# A nanobody against the strands and loops of a Fibrobacter pilin

The surface that this nanobody (VHH) covers on a pilin from Fibrobacter is made of strands and their neighbouring loops. It is largely polar, rich in threonine and asparagine, with a few charged groups and some exposed valine and isoleucine. Every structure and every effect on binding described here is a computational prediction, not a measurement.

Target sequence: MGPLRNFELKQHKFTTSYVKLQDAYVSESNMIGGWKKIGYVMNTTTNFTYAGDTEDGTVAVTVGKTDAWNATSNVALNDCAIGTKWQLDVAGATNGNSVTYTATTPNCGEALTPTFSKIGK

Starting nanobody: QVQLQESGGGLVQAGGSLRLSCAASGRTDSINVMGWFRQAPGKEREFVATILWSDGSTYYTDSVKGRFTISRDNAKNTVYLQMNSLKPDDTAVYYCAALVIITESSGRTYADFYWGQGTQVTVSS

Computed backbone of the complex, before any changes:
Amino acid sequence: MGPLRNFELKQHKFTTSYVKLQDAYVSESNMIGGWKKIGYVMNTTTNFTYAGDTEDGTVAVTVGKTDAWNATSNVALNDCAIGTKWQLDVAGATNGNSVTYTATTPNCGEALTPTFSKIGK
Amino acid sequence: QVQLQESGGGLVQAGGSLRLSCAASGRTDSINVMGWFRQAPGKEREFVATILWSDGSTYYTDSVKGRFTISRDNAKNTVYLQMNSLKPDDTAVYYCAALVIITESSGRTYADFYWGQGTQVTVSS
């Protein structure tokens, strides 16, 4: 599983970069920003389509953003079909001036990347 | 929206050949992957072959490698599945599929499949 383990490490790194930039933007602005607003860049690759809240809009932290970052496989991965998904949601924290992240694998992806659900925890 | 129109299915004897076509129309600039899935009676829909729009890379399920070839015509937004050396086990409804980027009014984007209506392929012994 060398290639798949390398994939898991890369996906975790990419979402961690998003979280760092979004946390910084929230700290400076008290808003949630789209990718362009927070300075996050991630391009679709041969193996994965990356998408989410890609533009430069902002919302209050109390509003949140569902599916602010996502990945979808363009290829089959082990027993998981093309279209395997990873999703990250952003919501206001209970203190009202920071955000928390919920990482989900809506279909097959939990078996591929069991550490993804730990993002932002 | 993306619309997918399949053609080329039919009845063929074992060892024969068929060529399936799938034309995409609508917002085709959002297509990342096109390909074919199939569903035999009583079975789940299974992956057959895909072609990546960005670089033309192809992927096949093991049972069709060496017999089926997926190709594309970028000018027509069309993919083809050339099916050679057909076996009765290839009998199924073949579905064209496209993995596309969807943009909601909220600005949320994600990838998901659009599906054709399916075309029957029947391989008799």
């Amino acid at each position: 599983m060398g290639p798949l383990r390398n994939f898991e490490l890369k996906q975790h790194k990419f979402t961690t970069s998003y979280v760092k930039l979004q946390d910084a933007y929230v700290s400076e602005s008290n808003m949630i920003g789209g990718w362009k607003k927070i300075g996050y860049v991630m391009n679709t690759t041969t193996n994965f389509t990356y998408a989410g809240d890609t533009e430069d809009g902002t919302v209050a932290v109390t509003v949140g953003k569902t599916d602010a970052w996502n990945a979808t496989s363009n290829v089959a991965l082990n027993d998981c079909a093309i279209g395997t998904k990873w999703q990250l949601d952003v919501a206001g924290a209970t203190n009202g001036n920071s955000v928390t992240y919920t990482a989900t694998t809506p279909n097959c992806g939990e078996a591929l990347t069991p550490t993804f659900s730990k993002i932002g925890k | 929206q993306v619309q997918l129109q399949e053609s080329g299915g039919g009845l063929v004897q074992a060892g024969g050949s068929l060529r399936l076509s799938c034309a995409a129309s609508g917002r085709t600039d959002s297509i990342n992957v096109m390909g074919w899935f199939r569903q035999a009676p009583g079975k789940e829909r299974e992956f057959v072959a895909t072609i990546l729009w960005s670089d033309g890379s192809t992927y096949y399920t093991d049972s069709v490698k060496g017999r089926f070839t997926i190709s594309r015509d970028n000018a027509k937004n069309t993919v083809y599945l050339q099916m050679n050396s057909l076996k009765p086990d290839d009998t199924a409804v073949y579905y064209c599929a496209a993995l596309v980027i969807i943009t909601e009014s909220s600005g949320r984007t994600y990838a998901d499949f659009y599906w054709g209506q399916g075309t029957q392929v029947t391989v008799s012994s």

Each step mutates the parent sequence, meaning the best design so far. Residues are numbered sequentially along each chain, not by an antibody scheme, and belong to the nanobody unless marked as the target's.

## Step 1: D55S+A111S

With D55S+A111S, predicted affinity is lower, and the starting design remains the parent sequence. D55 in CDR2 only grazes target T46, whereas A111 in CDR3 rests against target T49 and T72 and hydrogen-bonds through its backbone to target K85. The variant has no reliable binding geometry. A hydroxyl may be unwelcome where the alanine methyl sits, but the two mutations cannot be judged separately.

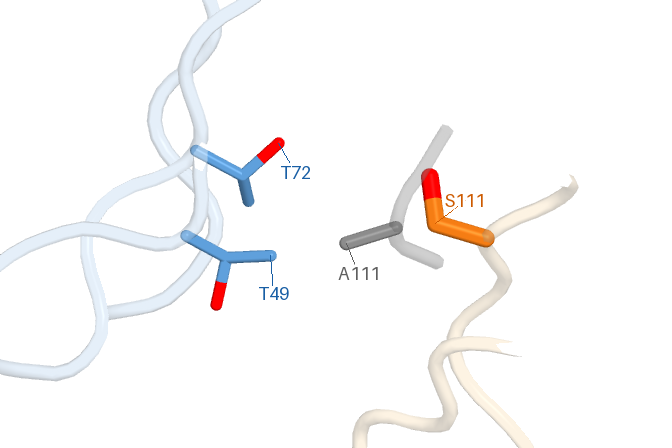
A111S laid onto the parent's pose beside target T49 and T72, with the old side chain gray, the new one orange and target residues blue. Throughout, dashed lines are the polar contacts of just the one model drawn; only those that persist from model to model count as bonds in the text.

## Step 2: Y59M

Y59M scores far below the parent sequence and is dropped. The CDR2 tyrosine lies against target V75, and with methionine the nanobody cannot be placed with confidence. Both side chains can make hydrophobic contacts, so the broad, rigid ring may offer something that a flexible chain cannot.

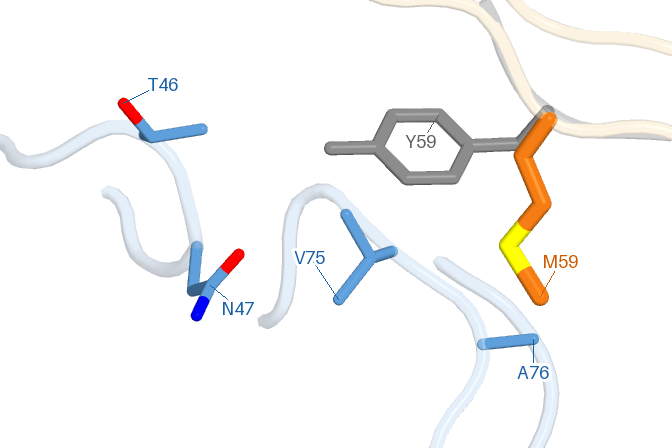
Y59M laid onto the parent's pose, near target T46, N47, V75 and A76.

## Step 3: I101L+T109S

Predicted affinity is higher for I101L+T109S, which becomes the parent sequence. In CDR3, I101 sits against target T49, while L101 lightly touches target T49 and A51. S109 preserves the threonine's hydrogen bonds: its backbone binds the backbone of target G52 and also target N70, and its hydroxyl binds the target G52 backbone. The threonine methyl thus appears dispensable, but the contacts neither explain the gain nor assign it to one mutation.

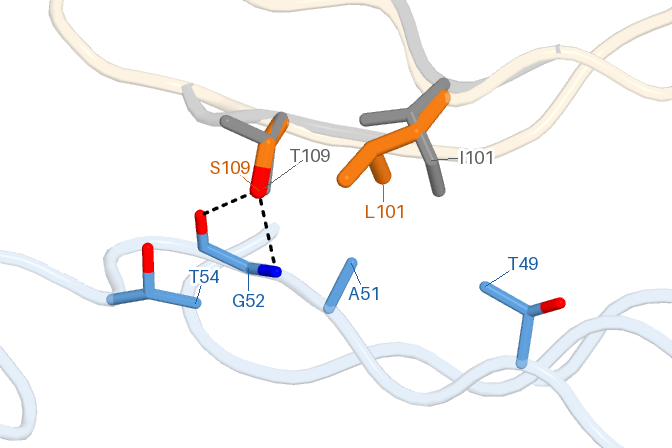
I101L and T109S with target T49, A51, G52 and T54.

## Step 4: D55E

D55E scores about level with the parent sequence and is not carried forward. Glutamate keeps the charge and adds a methylene, turning a glancing contact with target T46 into closer packing. That extra contact seems to be worth little.

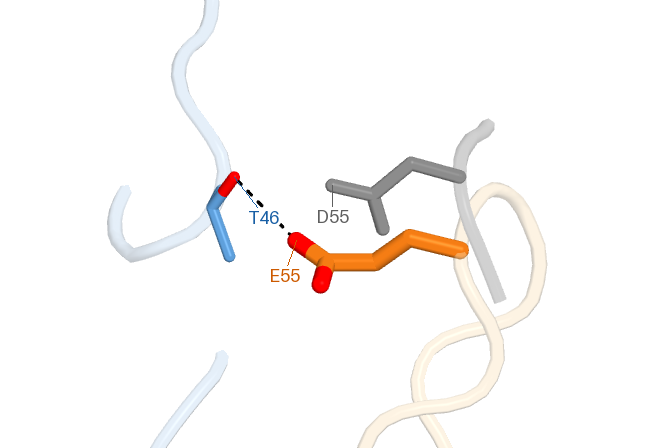
D55E next to target T46.

## Step 5: L101A+S109V

For L101A+S109V, predicted affinity is far lower, so the parent sequence stands. No dependable complex emerges. Alanine shortens the side chain that reaches toward target T49 and A51, and valine has no hydroxyl to offer the backbone of target G52. Either loss could contribute.

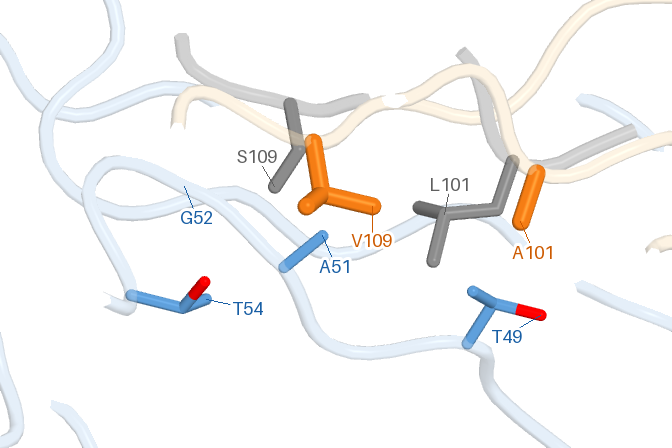
L101A and S109V with target T49, A51, G52 and T54.

## Step 6: S109A+Y110H

S109A+Y110H scores below the parent sequence and is set aside. A109 keeps the backbone hydrogen bonds to target G52 and N70 but loses the side-chain bond. H110, like the tyrosine, only skims target A51, D67, N70 and K85. Nearby, R108 trades its salt bridge with target D67 for a hydrogen bond to the backbone of target T66, while framework F47 gains contact with target A76. The missing hydroxyl and salt bridge are both plausible costs.

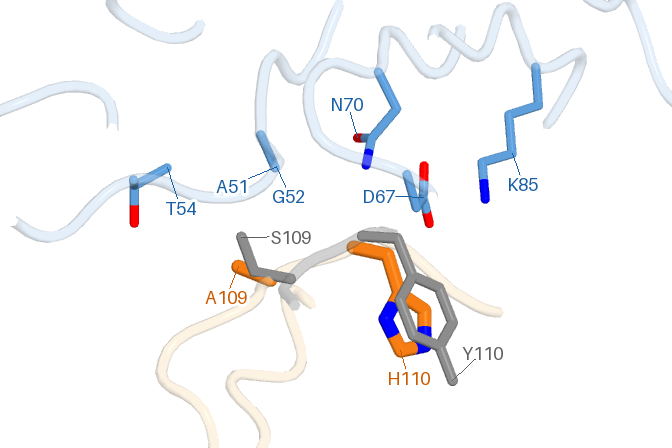
S109A and Y110H among target A51, G52, T54, D67, N70 and K85.

## Step 7: T50N

Predicted affinity is much lower with T50N, and threonine stays. In the parent sequence this CDR2 residue only brushes target I82, yet the variant has no well-defined placement. So light a contact does not explain the loss; the branched threonine may help support the nanobody's own structure.

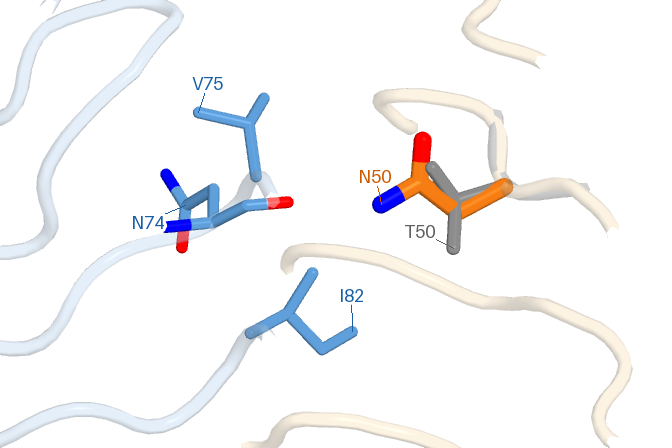
T50N laid onto the parent's pose, near target N74, V75 and I82.

## Step 8: S109H

S109H scores below the parent sequence, which is retained. Histidine preserves the backbone hydrogen bonds to target G52 and N70, but the side-chain bond to target G52 disappears. Because this mutation comes alone, it is the clearest suggestion that a small hydroxyl suits this site, although the ring's bulk may also matter.

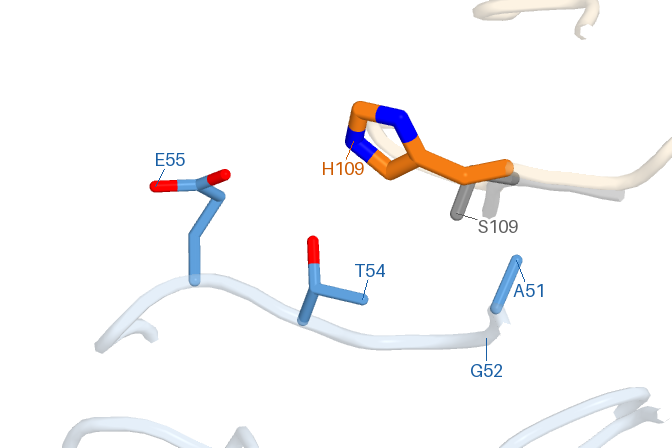
S109H beside target A51, G52, T54 and E55.

## Step 9: V100A

V100A scores above the parent sequence and is carried forward, joining I101L+T109S. Neither valine nor alanine at this CDR3 position makes a persistent contact with the target, so the interface offers no direct explanation. A smaller side chain may let the loop settle more easily into its bound shape.

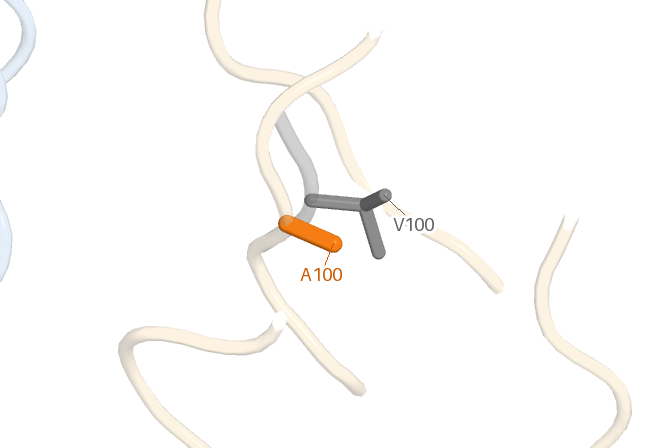
V100A, with no target residue close enough to be drawn.

## Step 10: T50H+G107H

T50H+G107H has lower predicted affinity and is not adopted. H50 packs against target I82 and hydrogen-bonds to the backbone of target N74. In CDR3, H107 keeps the glycine's faint contacts with target G52 and D53 and adds others with target G57 and K65, while L99 gains target G83. These additions may be outweighed by the cost of burying polar rings or of replacing a flexible glycine; the contacts alone do not account for the decline.

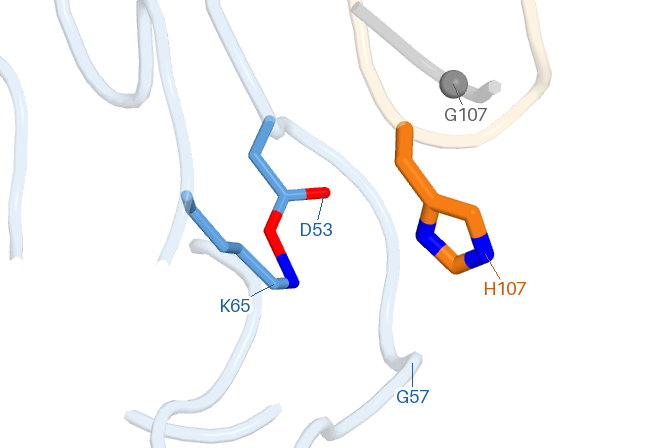
G107H near target D53, G57 and K65.

## Step 11: V33L+F113L

V33L+F113L falls far below the parent sequence and is discarded. In CDR1, L33 meets target N74 and I82 just as valine does. In CDR3, however, F113 covers target I82 and G83, whereas L113 scarcely reaches target I82. L52 in CDR2 also loses its packing against target N74 and V75. Poorer coverage of these target loops probably underlies the drop, though neither mutation is tested alone.

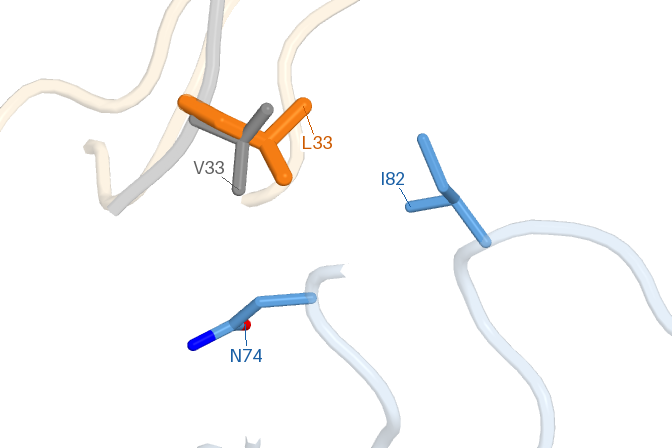
V33L against target N74 and I82.

## Step 12: L101F

Predicted affinity is lower with L101F, so leucine remains. The ring packs against target A51, replacing light contacts with target T49 and A51, and F47 gains contact with target I82. The added packing does not explain the result; an aromatic ring may be awkward for the loop to accommodate.

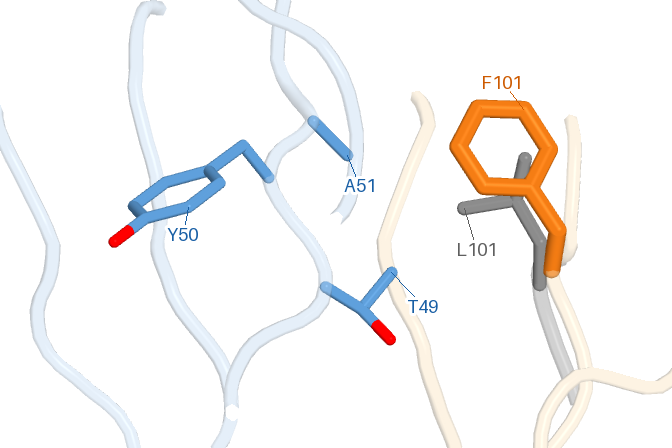
L101F beside target T49, Y50 and A51.

## Step 13: A111P

A111P scores far below the parent sequence and is rejected. Alanine nestles against target T49 and T72, while the proline variant yields no trustworthy complex. Proline removes the backbone NH, restricts the chain and adds bulk, any of which could disturb this close approach.

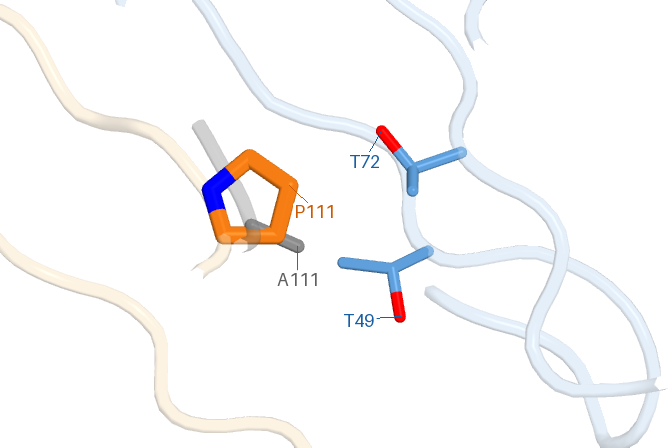
A111P with target T49 and T72.

## Step 14: L52V+S109Y

With L52V+S109Y, predicted affinity is far lower, leaving the parent sequence unchanged. L52 spans target T46, N74 and V75, and S109 hydrogen-bonds to target G52 and N70; the variant's position on the target is uncertain. Valine may be too short for the first site, and tyrosine carries its hydroxyl too far out to be a likely substitute for serine.

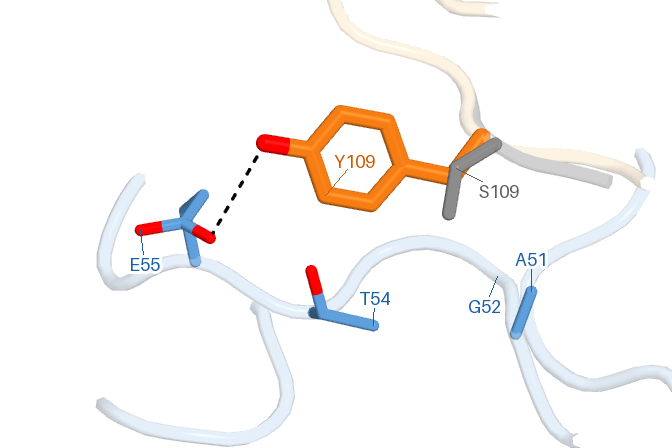
S109Y near target A51, G52, T54 and E55.

## Step 15: Y110G+F113Y

Y110G+F113Y scores far below the parent sequence and is not kept. No reliable arrangement is found for it. Glycine removes a ring that lightly touches target A51, D67, N70 and K85, and may loosen CDR3. Tyrosine adds a polar hydroxyl to the ring that lies on target I82 and G83. Either change could be responsible.

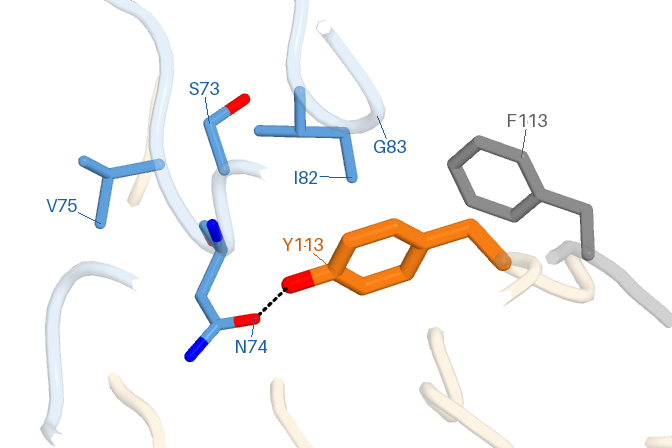
F113Y with target S73, N74, V75, I82 and G83.

## What this surface asks of a binder

The best design carries V100A+I101L+T109S. Its predicted affinity is far higher than that of the starting nanobody, and its interface is modelled with moderate confidence.

Final nanobody: QVQLQESGGGLVQAGGSLRLSCAASGRTDSINVMGWFRQAPGKEREFVATILWSDGSTYYTDSVKGRFTISRDNAKNTVYLQMNSLKPDDTAVYYCAALALITESSGRSYADFYWGQGTQVTVSS

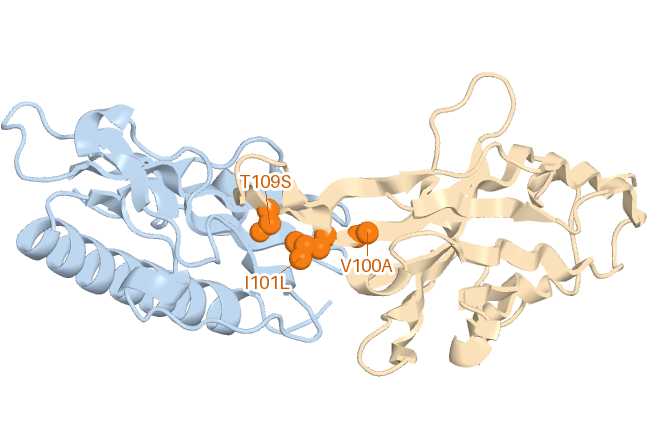
The final complex, with the target pale blue, the nanobody pale orange and side chains that differ from the start as orange spheres.

The predictions favor a CDR3 that hydrogen-bonds through the backbone of position 109 to target G52 and N70, with a small hydroxyl side chain there as well. Other polar contacts in the model are the hydrogen bond from N32 to target T49 and the salt bridge from R108 to target D67, although R108 also lies near the like charge of target K85.

Hydrophobic packing carries the rest. V33, L99 and F113 gather around target I82, L52 and Y59 cover target V75, and A111 fits against target T49 and T72. Single mutations favor threonine at nanobody position 50, tyrosine at 59, alanine at 100 and 111, and leucine over phenylalanine at 101, while either acidic residue serves at 55. Support for keeping V33, L52 and F113 comes only from paired mutations.

The predictions argue against a ring at 109, proline at 111 and methionine in place of the ring at 59. They also discourage enlarging side chains merely to add contacts, which here brings no predicted gain.